Client: The target is the ArnR1-like winged helix-turn-helix domain-containing protein from Geoglobus acetivorans, and the binder is a nanobody. The structures and binding effects discussed here are all computed predictions, not laboratory results.
Target sequence: MKKRSELEIMISILEIARDEVLKTRIVYGSNLNFKIATRYIDRLSEMELIMKYRKEGKTYYKTTEKGLKFIRKYKEMF
Starting binder, the first parent sequence: DVQLVESGGGLVQPGGSLRLSCAASESISKIYLLAWYRQGPGEQRELVAVIVGERSTAYADSVKGRFTISRDNAKNMVYLLMSNLRPEDTAVYYCNRFEGEPWGQGTQVTVSS

The predicted pose of the binder on its target:
């Protein structure tokens, strides 16, 4: 029985947020619950891999340039 | 910022083993991700092994099953245990908290008969 590693989850979130998204998109797209997804997003933000900002009254998330580099380096491992 | 100093490199024969060490200037217990990279002559620095949290690890396919990353938060150390070394593992190895500036000087590993 195989579950996703923390690194695989981080990459999944960054991939989903390549284009600007709402949090619910991340939660459903990464197959997490809101509490767990929030914890990952907060860590990715602390690492400067994802950013959040308000736009037209909503909070959006988008993978940063450093986050795109993170995805690339991860994929190059395989 | 945290300084990470690599050591333990050297000249080793194919099939040999080596343990690299990375000493941190301050506590690593709050650093979520730590990694080893390597850079061969004329190549870009590549990610070799990652440890996330205390025990979640990932490895490049080229080293999977031969290399083991670990961390010792009490000693502020990160390790890379390398076994069954091959000539293509020859590189300068770097320890980093994922693309963090500045990079250390690295430690040279040379695998040659």
């Amino acid at each position: 029985m195989k579950k996703r590693s923390e690194l695989e989850i981080m990459i999944s979130i960054l991939e989903i947020a390549r284009d600007e998204v709402l949090k619910t998109r991340i939660v459903y797209g990464s197959n997490l619950n809101f509490k767990i997804a929030t914890r990952y997003i907060d860590r990715l933000s602390e690492m400067e891999l994802i950013m959040k900002y308000r736009k037209e009254g909503k909070t959006y998330y988008k993978t940063t340039e450093k986050g795109l580099k993170f995805i690339r380096k991860y994929k190059e491992m395989f | 910022d945290v300084q990470l100093v690599e050591s333990g490199g050297g000249l080793v024969q194919p099939g040999g083993s080596l343990r690299l060490s990375c000493a941190a200037s301050e506590s690593i217990s709050k650093i979520y991700l730590l990694a080893w990279y390597r850079q061969g002559p004329g190549e870009q620095r590549e990610l070799v092994a990652v440890i996330v949290g205390e025990r979640s690890t990932a490895y490049a396919d080229s080293v999977k099953g031969r290399f083991t990353i670990s961390r010792d938060n009490a000693k502020n150390m990160v390790y890379l245990l390398m076994s069954n070394l091959r000539p293509e593992d020859t590189a300068v190895y770097y320890c980093n908290r994922f693309e963090g500036e500045p990079w250390g000087q690295g430690t040279q590993v040379t695998v040659s008969s």

Client: Counting sequentially along each chain, Gly53 sits in the binder's CDR2 and only grazes the target's Glu6. If the Gly53Arg variant were made, would it lose grip on the target?

Consultant: No, its predicted grip stays about the same, so the parent sequence is unchanged. Arg53 still only grazes Glu6. Nearby, the binder's Tyr32 gains contact with the target's Met47 but loses a hydrogen bond to Arg43, and Ser56 loses its contact with Glu6. The opposite charges of Arg53 and Glu6 apparently add little, as no salt bridge is modelled.

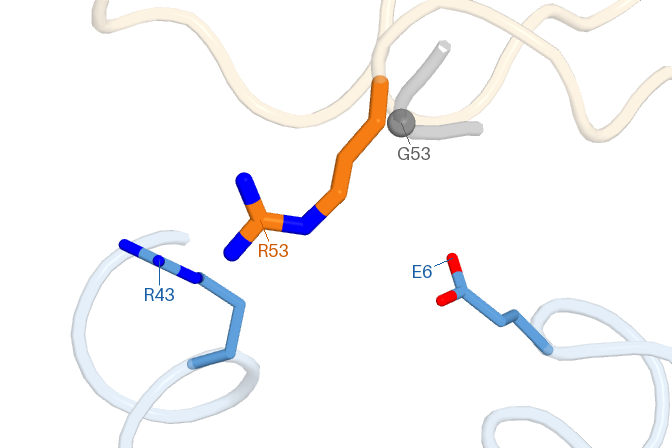
Close-up of Gly53Arg with the target's Glu6 and Arg43; the old side chain is gray, the new one orange and the target's residues blue. Dashes in these pictures mark polar contacts in a single prediction; some don't hold up in repeat predictions, and the text doesn't count them.

Client: Next is Tyr32Leu, in CDR1. Tyr32 hydrogen-bonds to the target's Glu6 and Arg43 and lies against Met10 and Arg43. Does the change make the binder stick better?

Consultant: No, it is predicted to make binding worse, and the parent sequence stays. Leu32 rests against Arg43 and Met47, but both hydrogen bonds are gone. The likely reason is that leucine's side chain has no polar group to replace them.

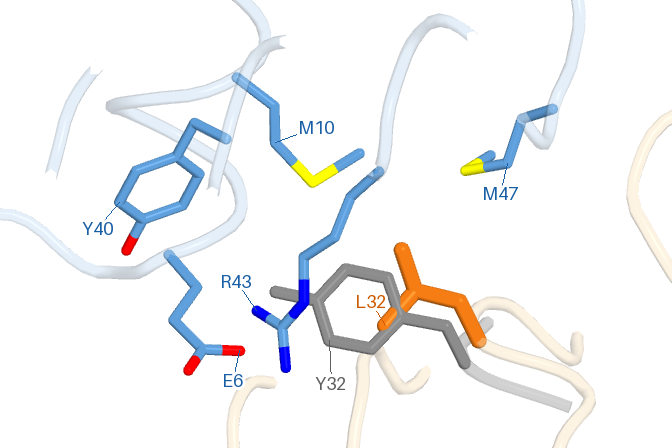
Close-up of Tyr32Leu with the target's Glu6, Met10, Tyr40, Arg43 and Met47.

Client: Ser56, in CDR2, sits against the target's Glu6. Would the Ser56Val variant outcompete the parent sequence?

Consultant: No, the predictions have it losing by a wide margin, so it is not carried forward. The model finds no placement it trusts, leaving no new contacts to read. One possible reason is that valine puts a greasy surface beside a charged glutamate, where serine offered a small polar one.

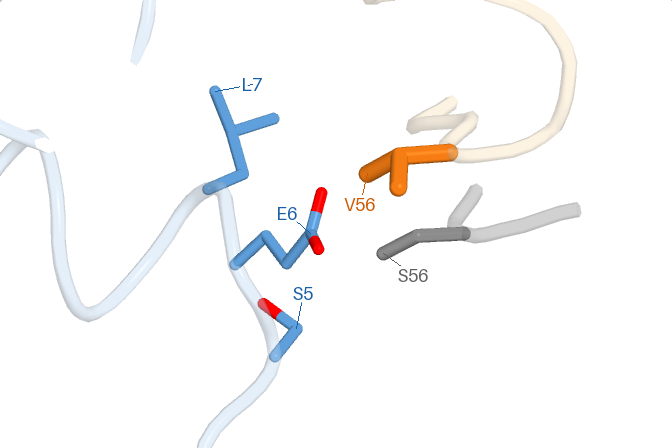
Close-up of Ser56Val with the target's Ser5, Glu6 and Leu7.

Client: Tyr59, also in CDR2, makes only slight contact with the target's Met77 and Phe78. Classify the effect of Tyr59Phe on binding: increased, decreased or unchanged?

Consultant: Roughly unchanged, as predicted, and the parent sequence stays as it is. Phe59 keeps the same slight contacts. The change removes only a hydroxyl group, which had no modelled hydrogen bond to the target, so little seems to depend on it.

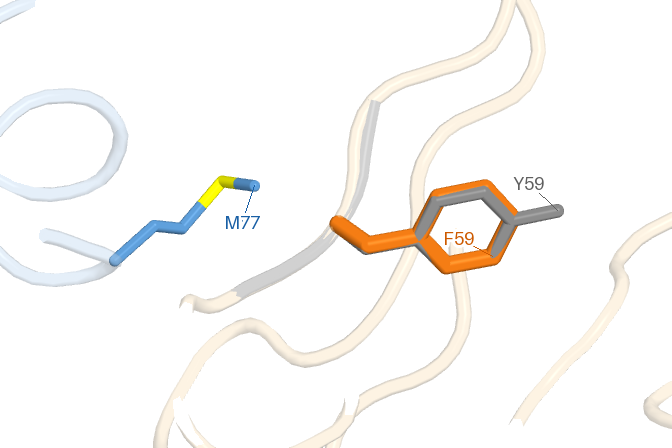
Close-up of Tyr59Phe with the target's Met77.

Client: Val52, in CDR2, lies against the target's Glu6 and Leu7. What is the consequence of Val52Tyr for target engagement?

Consultant: Probably stronger engagement, by a clear step in the predictions. The parent sequence now carries Tyr52. The new side chain rests on Leu7 but no longer on Glu6, while Val50 loses Leu7 and Ser56 loses Glu6. That is a shorter contact list, so the contacts don't explain the gain; a larger, aromatic surface over Leu7 may contribute.

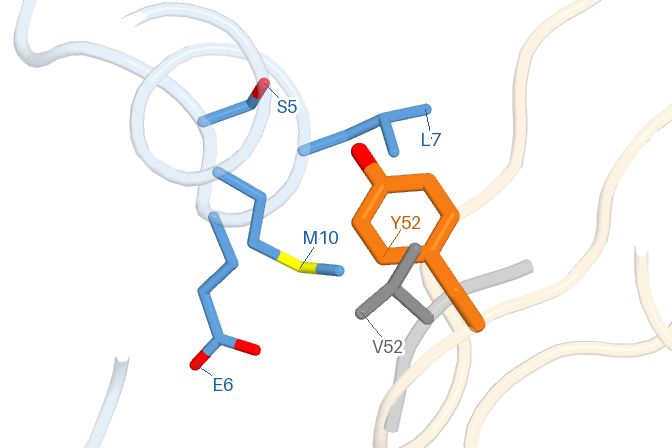
Close-up of Val52Tyr with the target's Ser5, Glu6, Leu7 and Met10.

Client: Gly53Arg comes up again, now beside Tyr52. Gly53 still only grazes the target's Glu6. Is the change affinity-enhancing, affinity-reducing or affinity-neutral?

Consultant: Affinity-reducing, and strongly so in the predictions; the parent sequence keeps Gly53. No reliable placement emerges, so there are no contacts to compare. The two tests of this change differ only at position 52, which suggests that Tyr52 leaves less tolerance for a long, charged neighbor.

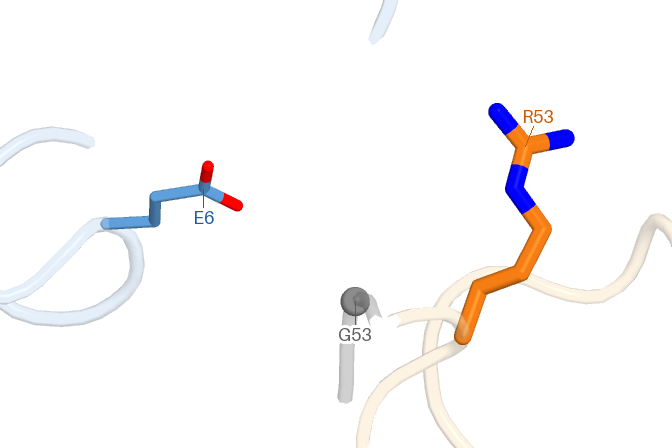
Close-up of Gly53Arg, laid onto the earlier design's pose, with the target's Glu6.

Client: What about replacing the new Tyr52, which rests on the target's Leu7? If the Tyr52Arg variant were made, would it lose grip?

Consultant: Yes, its grip is predicted to loosen greatly, so Tyr52 stays. The model offers no dependable pose for Arg52. A plausible reason is that a charged side chain suits greasy Leu7 less well than an aromatic ring does.

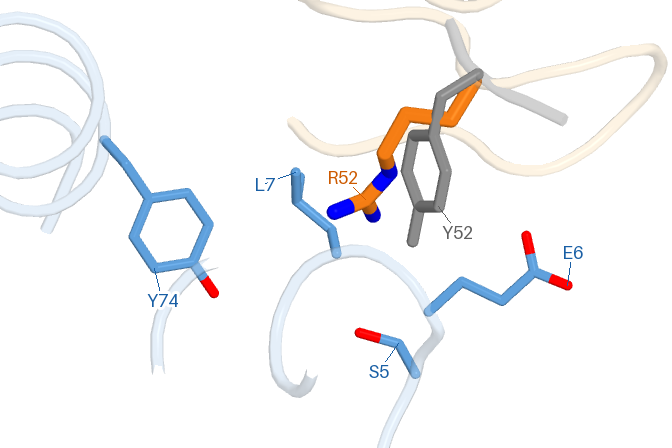
Close-up of Tyr52Arg, laid onto the earlier design's pose, with the target's Ser5, Glu6, Leu7 and Tyr74.

Client: Back in CDR1, Tyr32 now hydrogen-bonds to the target's Glu6 and lies against Met10 and Arg43. Does Tyr32Asn improve binding?

Consultant: No, binding is predicted to get worse, and Tyr32 is kept. Asn32 only skims Arg43, Glu46 and Met47. The binder's Tyr52 picks up Glu6, Met10 and Met47, but that doesn't make up the loss. Asparagine is polar, yet probably too small to replace tyrosine's combination of ring and hydrogen bond.

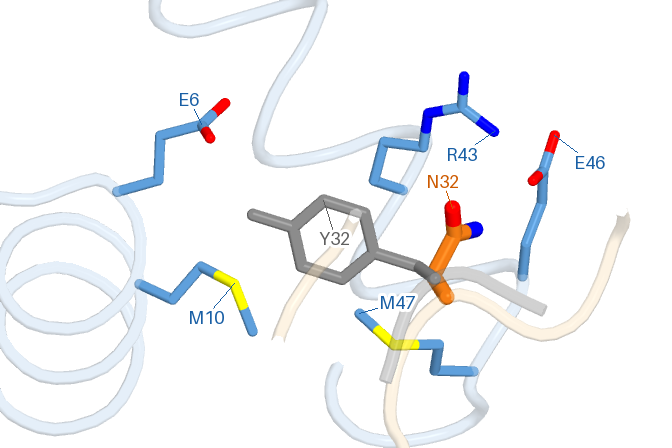
Close-up of Tyr32Asn with the target's Glu6, Met10, Arg43, Glu46 and Met47.

Client: Glu99, in CDR3, lies against the target's Lys69 and forms a salt bridge with it. Would Glu99Gln outcompete the parent sequence?

Consultant: Plausibly not; it is predicted to lose heavily, and Glu99 remains. The model settles on no credible pose. Glutamine is close to glutamate in size but uncharged, so the lost attraction to lysine is the likely reason.

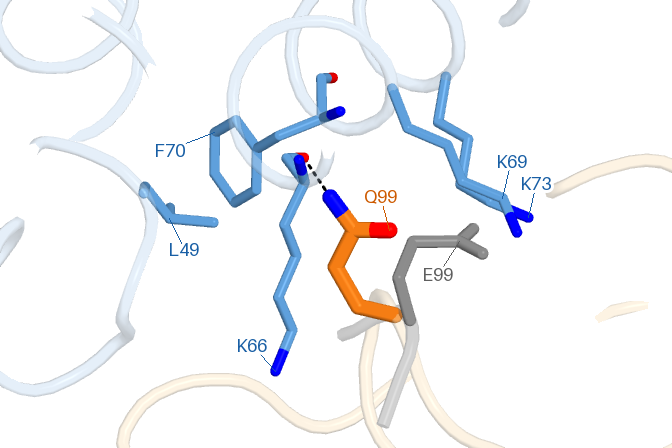
Close-up of Glu99Gln with the target's Leu49, Lys66, Lys69, Phe70 and Lys73.

Client: Glu99Asp keeps the negative charge on a shorter side chain, at the same salt bridge to the target's Lys69. Is binding increased, decreased or unchanged?

Consultant: Decreased, again by a large predicted margin, so the parent sequence is unchanged. Asp99 still touches Lys69 and still forms the salt bridge, so the listed contacts don't explain the drop. The shorter side chain may fit less well, but that is a tentative reading.

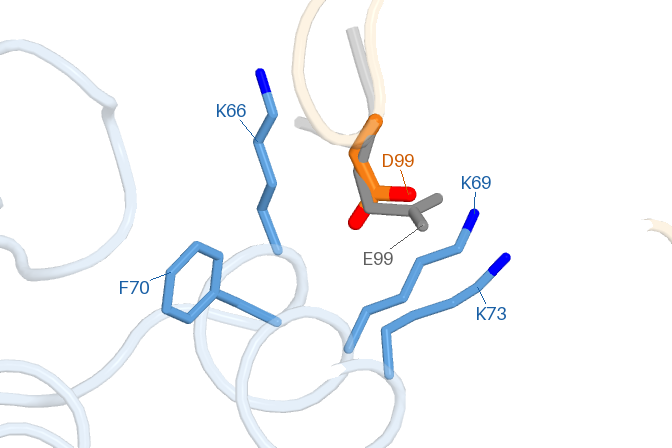
Close-up of Glu99Asp with the target's Lys66, Lys69, Phe70 and Lys73.

Client: Its CDR3 neighbor Phe98 lies against the target's Phe70 and Lys73. What would Phe98Asp do to target engagement?

Consultant: Probably weaken it severely, according to the predictions; Phe98 stays. No trustworthy pose is available. Despite the lysine nearby, a negative charge is probably a poor match for the greasy ring of Phe70.

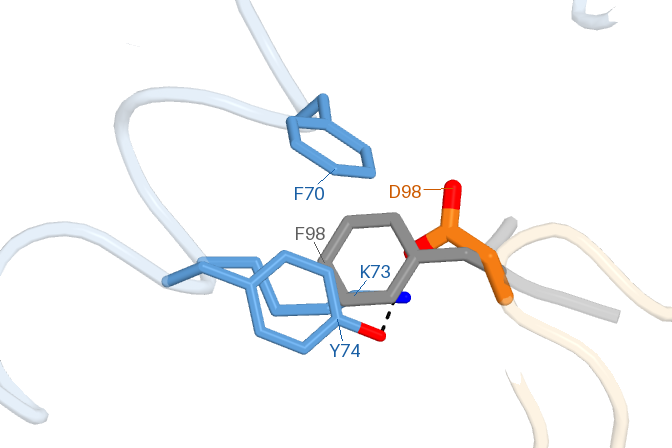
Close-up of Phe98Asp with the target's Phe70, Lys73 and Tyr74.

Client: Glu99Lys reverses the charge opposite the target's Lys69, where Glu99 has its salt bridge. Is it affinity-enhancing, affinity-reducing or affinity-neutral?

Consultant: Affinity-reducing, with a large predicted loss, so it is not carried forward. The model can't place the variant with confidence. Lysine facing lysine should repel, which is the likely reason.

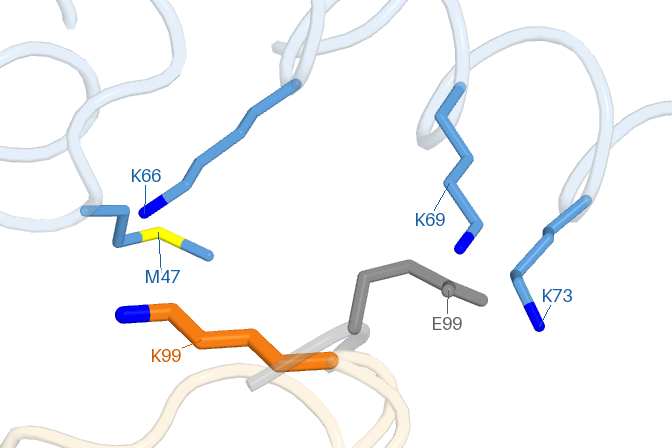
Close-up of Glu99Lys with the target's Met47, Lys66, Lys69 and Lys73.

Client: Glu99Arg also swaps that salt-bridging glutamate for a positive side chain, this time a bulkier one. Would the variant lose its grip on the target?

Consultant: Yes, the predicted grip loosens greatly, and Glu99 stays. Once more there is no pose worth reading for contacts. Repulsion from the target's Lys69 is again the simplest explanation.

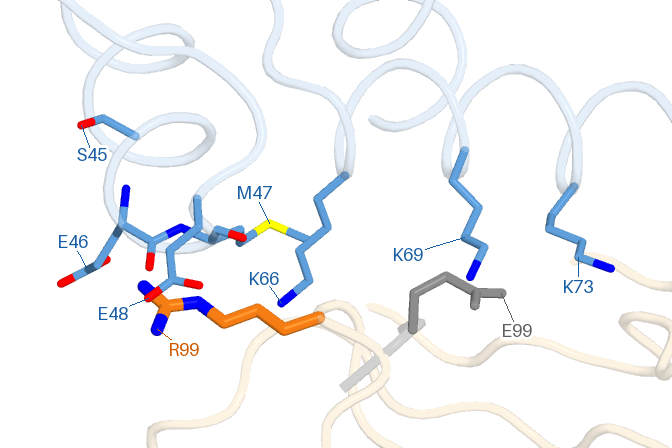
Close-up of Glu99Arg, laid onto the earlier design's pose, with the target's Ser45, Glu46, Met47, Glu48, Lys66, Lys69 and Lys73.

Client: In CDR2, Val50 now has only slight contact with the target's Met77. Does Val50Ile make the binder stick better?

Consultant: Yes, it is predicted to improve binding clearly, and the parent sequence now carries Ile50 alongside Tyr52. Ile50 lies properly against Met77. The slightly larger greasy side chain probably fills more of the space beside that methionine.

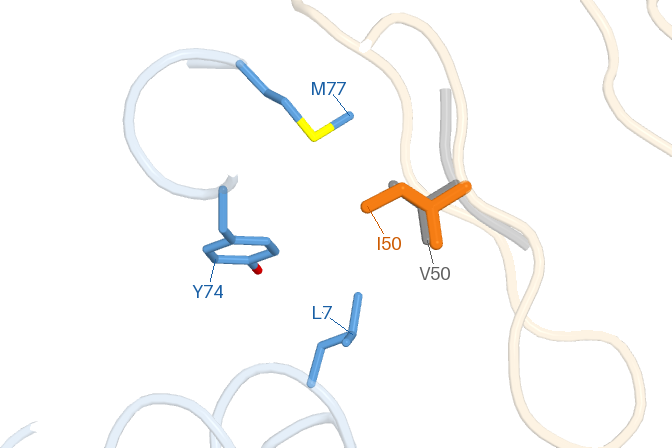
Close-up of Val50Ile with the target's Leu7, Tyr74 and Met77.

Client: Leu33, in CDR1, rests against the target's Met47 and Phe70. Would Leu33Ile outcompete the parent sequence?

Consultant: Plausibly it would lose; the predictions rank it worse, and Leu33 stays. Ile33 keeps both contacts, but the binder's Phe98 loses Leu49 and Lys66. Leucine and isoleucine are equally greasy, so the different branching probably matters here.

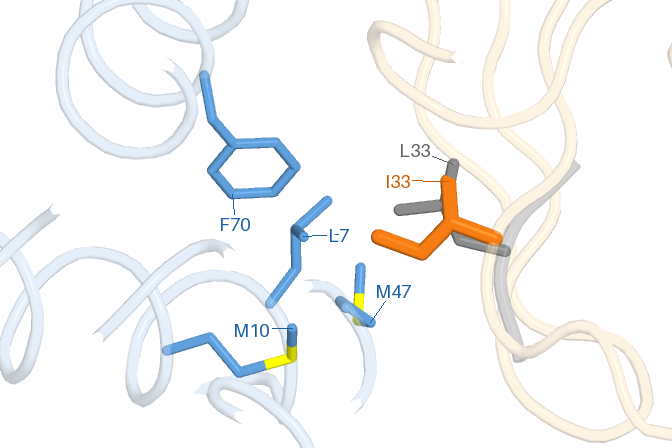
Close-up of Leu33Ile with the target's Leu7, Met10, Met47 and Phe70.

Client: Leu33Tyr puts a much larger side chain at the same spot, against the target's Met47 and Phe70. Is binding increased, decreased or unchanged?

Consultant: Decreased, and by a large margin in the predictions, so the parent sequence keeps Leu33. The model gives no pose it can stand behind. Tyrosine's bulk is the likely problem.

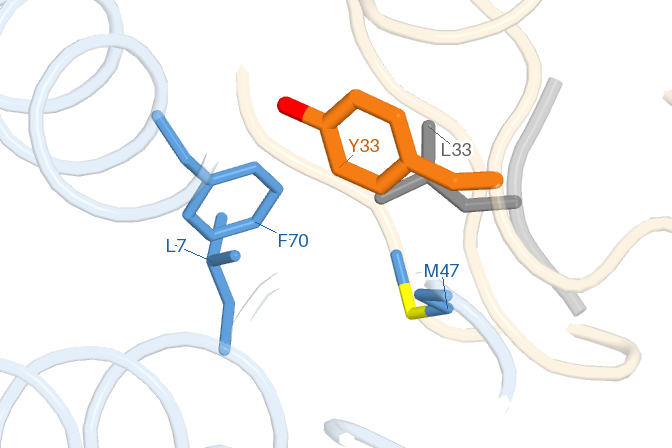
Close-up of Leu33Tyr with the target's Leu7, Met47 and Phe70.

Client: In the current parent sequence, Phe98 touches the target's Leu49, Lys66, Lys69, Phe70 and Lys73. What is the consequence of Phe98Gln for engagement?

Consultant: Probably stronger engagement, a clear predicted gain, and Gln98 joins the parent sequence. Its side chain hydrogen-bonds to the backbone of Met47 and rests on Met47, Leu49 and Phe70, giving up the three lysines. Elsewhere in the binder, Tyr32 gains Met47, Ile50 gains Leu7 and Glu99 gains Phe70. The new hydrogen bond, which phenylalanine's side chain cannot make, is a likely contributor.

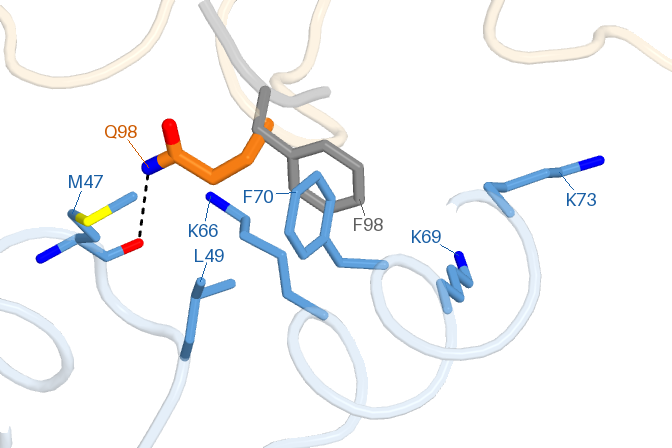
Close-up of Phe98Gln with the target's Met47, Leu49, Lys66, Lys69, Phe70 and Lys73.

Client: Tyr32 now hydrogen-bonds to the target's Glu6 and Arg43 and lies against Met10, Arg43 and Met47. Is Tyr32Glu affinity-enhancing, affinity-reducing or affinity-neutral?

Consultant: Affinity-reducing, with a large predicted loss, so Tyr32 stays. Glu32 merely skims Met47. The binder's Ile50 gains Phe70 and Tyr74, and Tyr52 gains Glu6, but Gln98 loses Leu49 and Phe70, and Glu99 loses Phe70. Glutamate has no aromatic ring, and its charge matches that of nearby Glu6, so repulsion is likely.

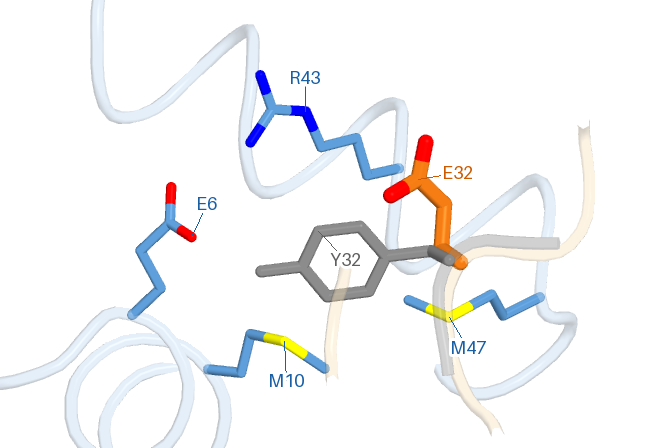
Close-up of Tyr32Glu with the target's Glu6, Met10, Arg43 and Met47.

Client: Which sequence is the overall best, and how does it compare with the start?

Consultant: It is the parent sequence carrying Val52Tyr, Val50Ile and Phe98Gln, predicted to bind far better than the starting design.
Final binder: DVQLVESGGGLVQPGGSLRLSCAASESISKIYLLAWYRQGPGEQRELVAIIYGERSTAYADSVKGRFTISRDNAKNMVYLLMSNLRPEDTAVYYCNRQEGEPWGQGTQVTVSS

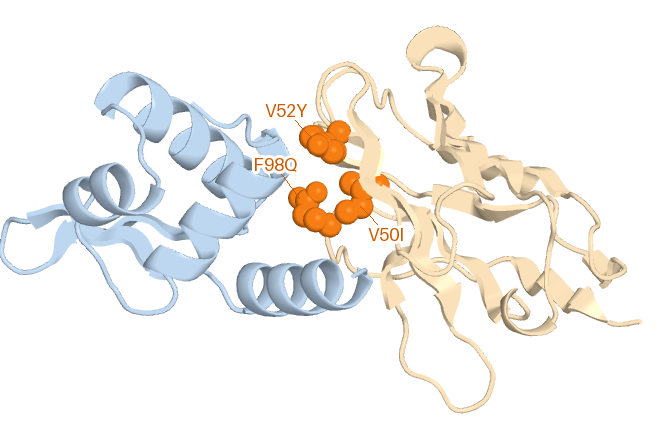
The whole final complex, with the target pale blue, the binder pale orange and the side chains that differ from the start shown as orange spheres.

Client: What does this target want from a binder?

Consultant: The predictions favor a mostly greasy surface with a few well-placed polar groups. At position 32 they favor tyrosine, which reaches the target's Glu6 and Arg43; leucine, asparagine and glutamate all fall short. Position 33 wants leucine against Met47 and Phe70, not isoleucine or bulky tyrosine. In CDR2, isoleucine at 50 and tyrosine at 52 suit the patch around Leu7 and Met77, while arginine at 52 is best avoided. Arginine at 53 is harmless beside Val52 but costly beside Tyr52.

Client: And CDR3, along with the positions that barely changed?

Consultant: Position 98 favors uncharged glutamine, which reaches the backbone of Met47, over phenylalanine, and aspartate does badly. Position 99 favors glutamate facing Lys69: losing the charge, reversing it or shortening the side chain all cost heavily. Those tests came before Gln98, though, and the final model shows Glu99 touching Lys69 without a listed salt bridge. Serine at 56 is preferred to valine, for reasons that remain unclear, and position 59 accepts tyrosine or phenylalanine. The framework also helps in the model, through backbone hydrogen bonds from Arg45 to Lys73 and from Asp61 to Met77, and through Leu47 and Ala60 against Met77, but no change tests those positions.